Student: The target is the ascorbate-specific PTS system EIIA component from Pseudoclavibacter.

Target sequence: MNAQATPELQFDSTSVRLAEHALDWRQAVGQMGELLAERGFAKSGYTSNMVRVIERFGPYVVVGPGVALVHARPGEETIENGLAVITYPEGVGFGHARYDPVRVVVGMTATSASEHLKLIAALAKTFDNDAVLGELIAAASPESLVELLKPRLVAAGLLVA

Starting nanobody, numbered sequentially: QVQLQESGGGLVQAGGSLRLSCAASGQISSIDAMGWFRQAPGKEREFVALIFWRIGYTYYADSVQGRFTISRDNAETTVYLQMNSLKPEDTAVYYCAATTIFNGLDPSDWDYWGQGTQVTVSS

Modelled complex:
């Protein structure tokens, strides 16, 4: 087993796209899948796995007001632990009765079931905060979004300062 | 503090179904996850299923995937385990558990436990 700096979650400004547009949640998940693949976090098949999760479980991926956490189980399509963020100022419907429209889509990948569950738990807590949504949508650059979010991810044990 | 009380255990024939309930009380707003573990005679306690309290995400041990369903009520004070297509190897004492910080699926990672309810599946 190769020991790495803890945590091994990969996240920087190249994992962020601001002010995107999507006609529906399928397009938004597709855009996230493309970003995760571009960053080397997942293979292209991960997109369809994420779509399948949403089709089966409905809007559970919407974890707070305006925030969706899109993911799929670790498997052949996952390469490393990664996080990506895309903002949608005009909103995207995910079908959540209370928290729609979604304006921030957070994508994640994990290489084991244990890491997957830890990431879900920590990220759900991180984004269960109305002020975070407003700050992320207002971010002027991918770099500033990372600086806004990084202290929260460090506090959650997902990144090293 | 969180208190957990299981109910719904019993004797059932293979292929049958049972529904377990776990009533939670106390400071339940601090809970990250609730779940079910089981312990067969002579074996260690093992993970069965969980639900992340705030978001409703569910996860299952491979041995029960597709046969068991974990859920919670609208008031979010009771967690259920629907057990279908039961097999003799599902015979165990089933424990409801909760944790305020999710760290893993080992029993030692979980803070609060119920007293357990016996499930016996006859062949």
């Amino acid at each position: 087993m190769n020991a790495q700096a803890t945590p091994e979650l990969q996240f920087d400004s190249t994992s962020v796209r601001l002010a995107e547009h999507a006609l529906d949640w399928r397009q938004a998940v597709g855009q996230m899948g493309e970003l995760l693949a571009e960053r080397g976090f997942a293979k292209s098949g991960y997109t369809s796995n994420m779509v399948r999760v949403i089709e089966r479980f409905g809007p559970y991926v919407v974890v707070g007001p305006g925030v969706a956490l899109v993911h799929a189980r670790p498997g052949e399509e996952t390469i490393e632990n990664g996080l990506a963020v895309i903002t949608y100022p005009e909103g995207v419907g995910f079908g959540h009765a209370r928290y729609d429209p979604v304006r921030v889509v957070v994508g994640m990948t994990a290489t084991s079931a244990s890491e997957h569950l830890k990431l879900i738990a920590a990220l759900a807590k991180t984004f269960d905060n109305d002020a975070v949504l407003g700050e992320l949508i207002a971010a002027a650059s991918p770099e500033s979004l990372v600086e806004l979010l990084k202290p929260r991810l460090v506090a959650a044990g997902l990144l090293v300062a | 503090q969180v208190q957990l009380q299981e109910s719904g255990g019993g004797l059932v024939q293979a292929g049958g179904s049972l529904r377990l309930s776990c009533a939670a009380s106390g400071q339940i707003s601090s809970i990250d996850a609730m779940g079910w573990f089981r312990q067969a005679p002579g074996k260690e306690r093992e993970f069965v299923a969980l639900i992340f309290w705030r978001i409703g995400y569910t996860y299952y041990a491979d041995s029960v995937q597709g046969r068991f369903t974990i859920s919670r009520d609208n008031a979010e004070t009771t967690v259920y385990l629907q057990m279908n297509s039961l097999k003799p190897e599902d015979t165990a004492v089933y424990y409801c558990a909760a944790t305020t910080i999710f760290n893993g699926l080992d029993p030692s990672d979980w803070d609060y436990w119920g007293q357990g309810t016996q499930v016996t599946v006859s062949s």

Tutor: The structures and binding effects here, however plausible, are predicted rather than measured.

Student: What happens with binder swaps Asp32 to Asn and Thr58 to Ser?

Tutor: The mutant underperforms the starting design in silico. In CDR1, neutral Asn32 loses the salt bridge to target Lys125, the likelier cause, since position 58 only grazes the target either way.

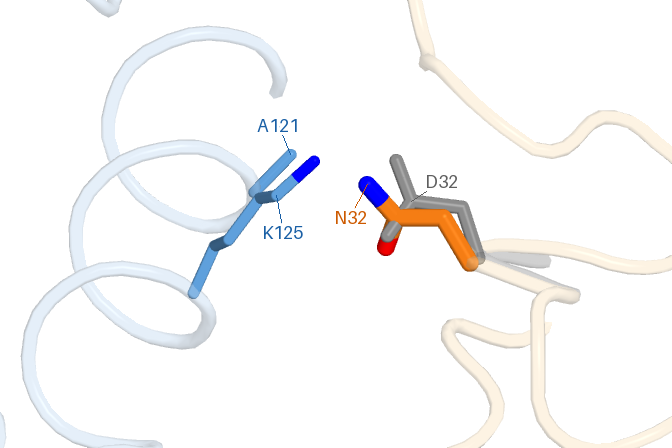
Asp32 to Asn beside target Ala121 and Lys125, with the old side chain gray, the new orange and target residues blue. In every panel, a dashed line is a polar contact in that particular model; the description keeps to bonds found in a majority of the models.

Student: What about Tyr59 to Trp with Ile101 to Val?

Tutor: That comes out ahead in the prediction and becomes the current lead. In CDR2, Trp59 gives up a hydrogen bond to target Arg73 but still rests against Arg73, Ala113 and Leu117, and adds His116. The broader ring probably helps, as CDR3 position 101 stays peripheral.

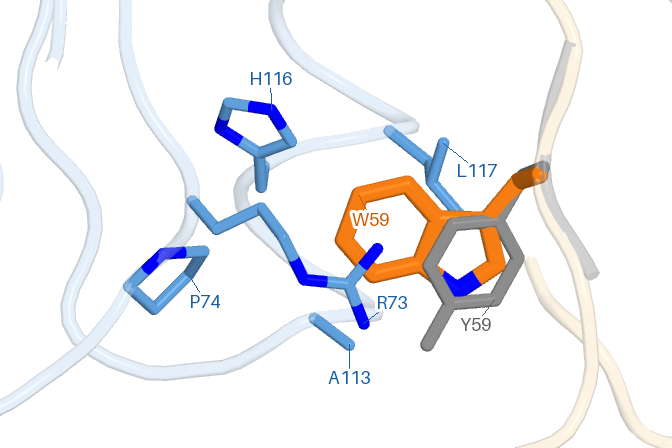
Tyr59 to Trp, with target Arg73, Pro74, Ala113, His116 and Leu117.

Student: And Thr58 to Trp with Trp59 to Asp?

Tutor: It falls far behind the current lead in the prediction. Trp58 meets target Phe57 and Asp59 forms a salt bridge with target Arg73, but the ring's packing at 59 disappears, as do binder Arg54's hydrogen bonds to the target backbone. The new contacts apparently cannot compensate.

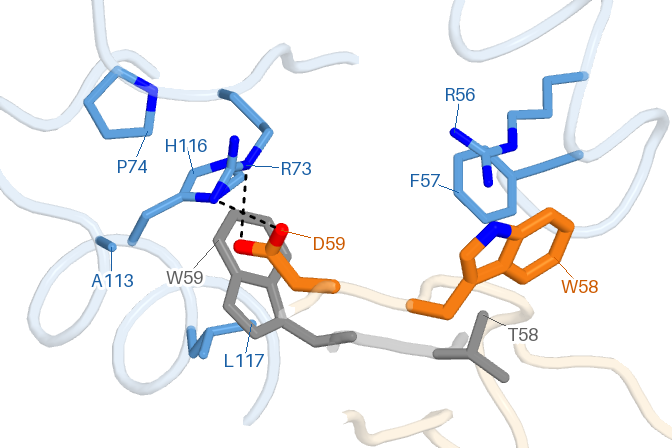
Trp59 to Asp and Thr58 to Trp, with target Arg56, Phe57, Arg73, Pro74, Ala113, His116 and Leu117.

Student: Suppose Trp59 goes back to Tyr, alongside Asn103 to Asp?

Tutor: This is predicted to diminish binding. Asp103 in CDR3 pairs with target Lys118, while Tyr59 recovers its hydrogen bond but loses target His116. Coverage may matter more than these polar gains.

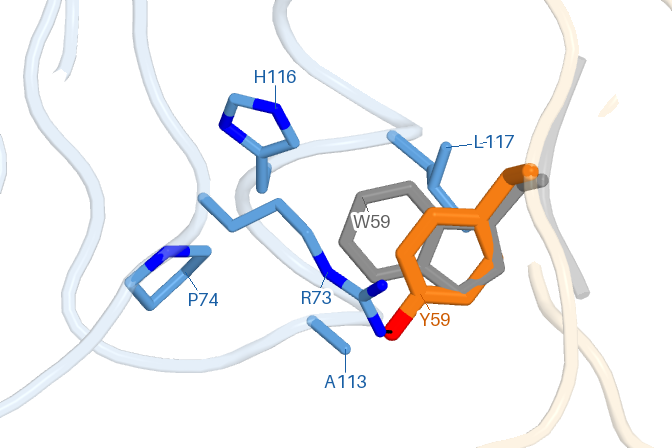
Trp59 to Tyr, with target Arg73, Pro74, Ala113, His116 and Leu117.

Student: How do Thr58 to Met and Trp59 to Ser fare?

Tutor: They underperform in silico. Met58 reaches target Tyr60, but little Ser59 retains only target Leu117, probably leaving too much of tryptophan's patch uncovered.

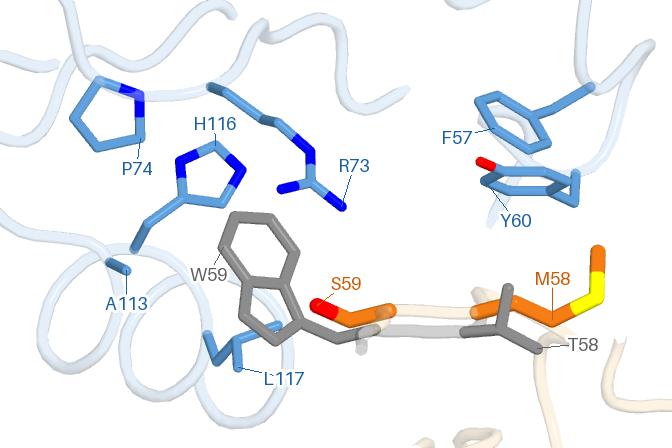
Trp59 to Ser and Thr58 to Met, with target Phe57, Tyr60, Arg73, Pro74, Ala113, His116 and Leu117.

Student: And Trp59 to Thr with Asn103 to Asp?

Tutor: The prediction puts it far behind. Asp103 again pairs with target Lys118, but Thr59 holds only target Leu117, and binder Arg54 loses its hydrogen bonds to the target backbone. Only position 59 separates this from the milder Tyr59 and Asp103 mutant, suggesting that a ring matters there.

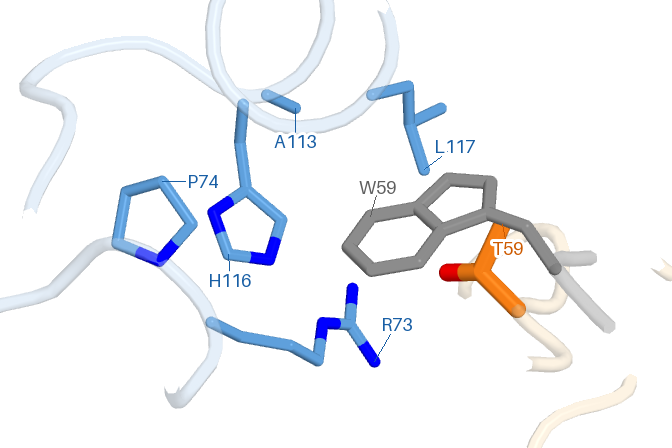
Trp59 to Thr, with target Arg73, Pro74, Ala113, His116 and Leu117.

Student: What of Phe52 to Leu and Tyr57 to Leu, both in CDR2?

Tutor: Together they are predicted to boost binding, and both are kept. Leu52 preserves the nonpolar contacts with target Leu117, Ile120 and Ala121. Leu57 only brushes target His71 and Ile120, where tyrosine packed, and binder Asp32 loses its salt bridge. These contacts do not explain the gain.

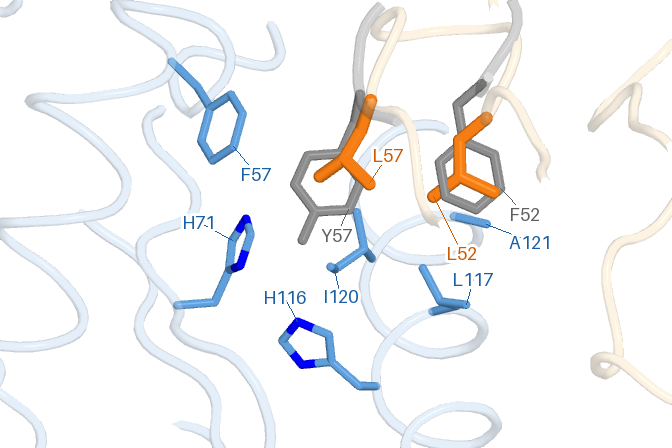
Tyr57 to Leu and Phe52 to Leu, with target Phe57, His71, His116, Leu117, Ile120 and Ala121.

Student: How about Arg54 to Glu with Leu105 to Tyr?

Tutor: It underperforms badly in silico, with no reliable binding arrangement. Arg54 had a salt bridge to target Asp128, which glutamate might repel, and tyrosine may fit poorly where Leu105 met target Leu117. Either could be responsible.

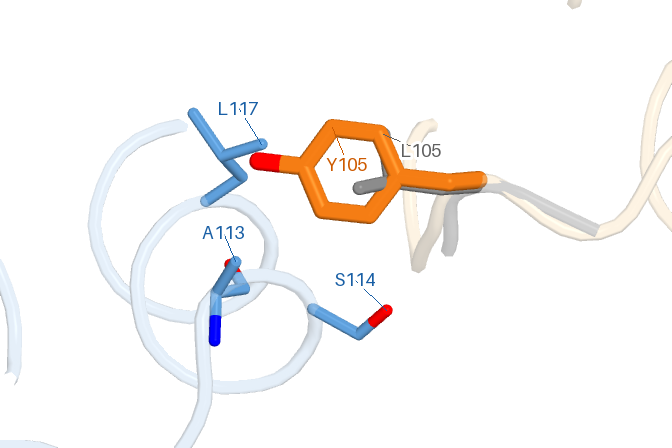
Leu105 to Tyr, overlaid on the earlier design's pose, with target Ala113, Ser114 and Leu117.

Student: And Trp59 to Asp with Phe102 to Glu?

Tutor: Predicted binding drops sharply, and the nanobody cannot be placed with confidence. Both rings lay against target Leu117, with Phe102 also touching target Lys118 and Ala121. Carboxylates presumably suit that largely nonpolar surface poorly.

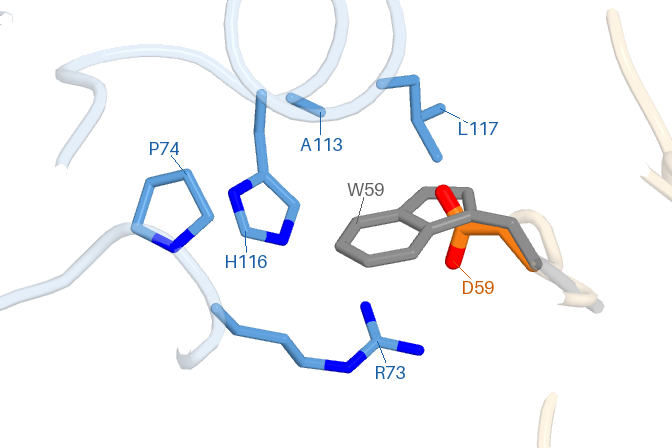
Trp59 to Asp, overlaid on the earlier design's pose, with target Arg73, Pro74, Ala113, His116 and Leu117.

Student: What do Ile55 to His and Gly56 to Thr do?

Tutor: They come out far behind in the prediction. His55 keeps target Val63 and adds Tyr60, Ile120 and Ala124, while binder position 56 remains marginal, so the contacts offer no explanation. Burying polar histidine or losing glycine's flexibility in CDR2 might be costly.

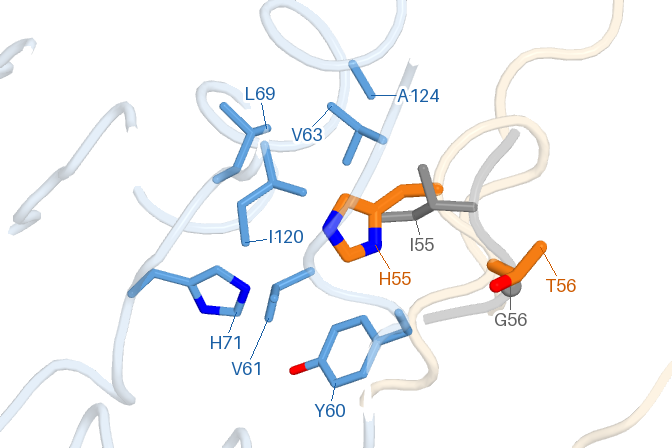
Ile55 to His and Gly56 to Thr, with target Tyr60, Val61, Val63, Leu69, His71, Ile120 and Ala124.

Student: And Gly56 to Ser with Phe102 to Tyr?

Tutor: This mutant underperforms in silico. Ser56 settles against target Tyr60, and Tyr102 keeps phenylalanine's partners. The cause is unclear, though the loop may prefer glycine, or the added hydroxyls may be awkward to bury.

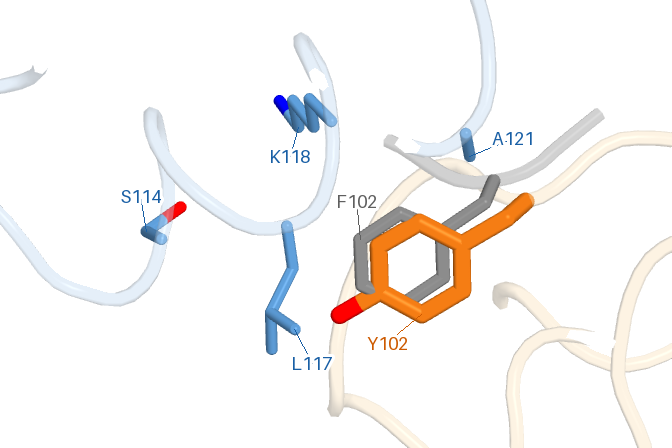
Phe102 to Tyr, with target Ser114, Leu117, Lys118 and Ala121.

Student: What about Asp32 to Glu with Leu52 to Ala?

Tutor: The pair is predicted to diminish binding greatly, leaving no trustworthy pose. Alanine is probably too short to replace leucine against target Leu117, Ile120 and Ala121, although lengthening Asp32, which only skimmed target Ala121, could contribute.

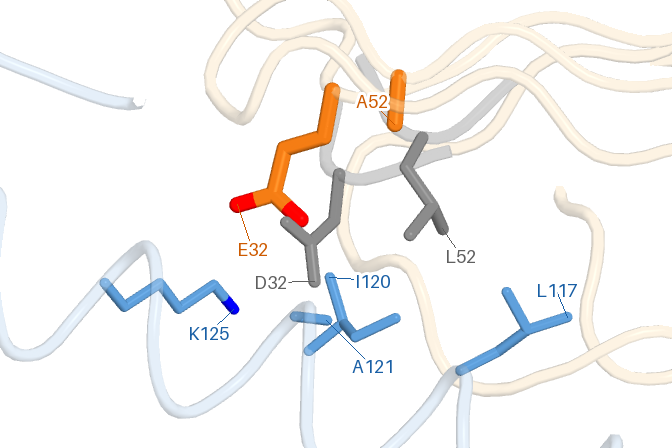
Leu52 to Ala and Asp32 to Glu, with target Leu117, Ile120, Ala121 and Lys125.

Student: How do Ile31 to Thr and Leu105 to Met fare?

Tutor: They outperform the current lead in silico and are carried forward. In CDR3, Met105 keeps target Leu117 and adds Ala113 and Ser114, plausibly through its longer, flexible chain. Position 31 makes no lasting contact either way, but neighboring Asp32 now leans on target Ala121, so both swaps may contribute.

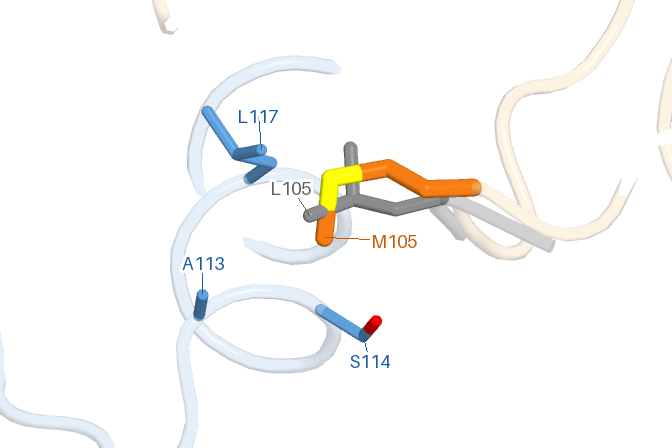
Leu105 to Met, with target Ala113, Ser114 and Leu117.

Student: And Leu52 to Gly with Phe102 to Val?

Tutor: That lands far behind in the prediction, without a dependable pose. Leu52 covered target Leu117 and Ile120, and Phe102 covered target Leu117 and Lys118. Shrinking both likely hollows out the interface.

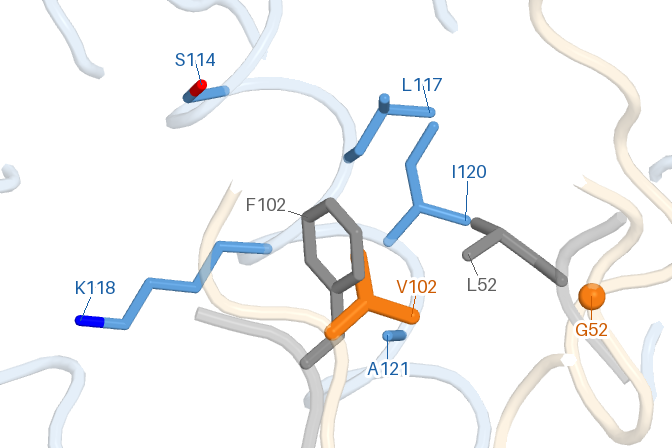
Phe102 to Val and Leu52 to Gly, overlaid on the earlier design's pose, with target Ser114, Leu117, Lys118, Ile120 and Ala121.

Student: What happens with Asp32 to Trp and Trp59 to Met?

Tutor: The mutant underperforms severely in silico, and its placement is uncertain. Tryptophan cannot replace Asp32's salt bridge to target Lys125, present again in the current lead, and methionine probably covers less than Trp59's flat ring.

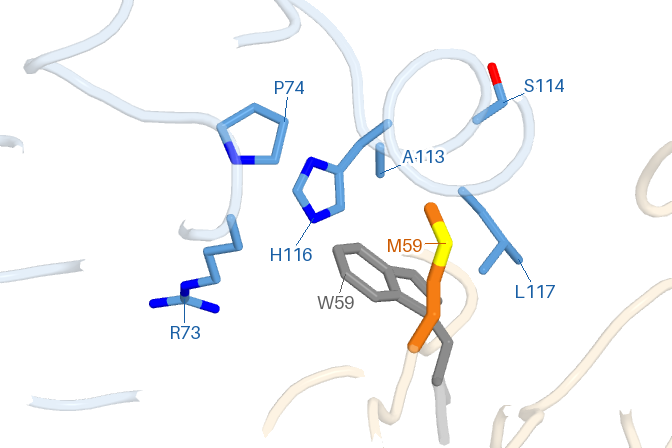
Trp59 to Met, with target Arg73, Pro74, Ala113, Ser114, His116 and Leu117.

Student: Which design is best overall?

Tutor: The one carrying Ile31 to Thr, Phe52 to Leu, Tyr57 to Leu, Tyr59 to Trp, Ile101 to Val and Leu105 to Met. It comes out far ahead of the start in the prediction, with a confidently modelled interface.

Its sequence: QVQLQESGGGLVQAGGSLRLSCAASGQISSTDAMGWFRQAPGKEREFVALILWRIGLTWYADSVQGRFTISRDNAETTVYLQMNSLKPEDTAVYYCAATTVFNGMDPSDWDYWGQGTQVTVSS

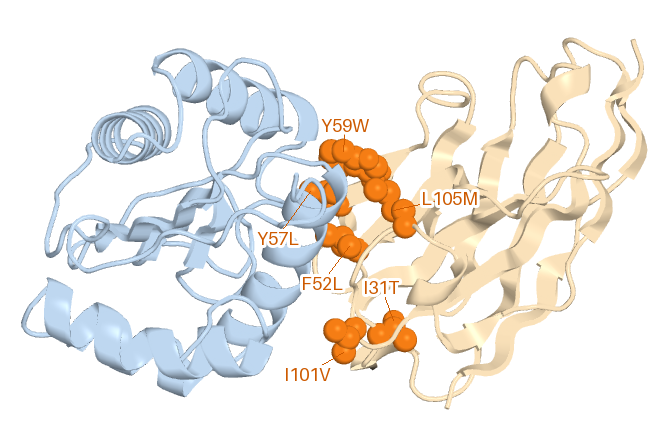
The final complex, with the target pale blue, the binder pale orange and side chains changed from the start as orange spheres.

Student: So what does this target want from a binder?

Tutor: The predictions favor nonpolar coverage of the target helix around Leu117. On the binder, that means a broad tryptophan ring at 59, leucine at 52, phenylalanine at 102 and flexible methionine at 105. Nearby, aliphatic Ile55 and Leu57 meet target Tyr60, and acidic Asp32 pairs with target Lys125. Arg54 and Gly56 seem worth keeping.

Because the swaps come in pairs, most single-position preferences are inferences. Still, the predictions argue against small side chains at binder positions 52, 59 and 102, and against trading their packing for charge, even when a salt bridge is on offer.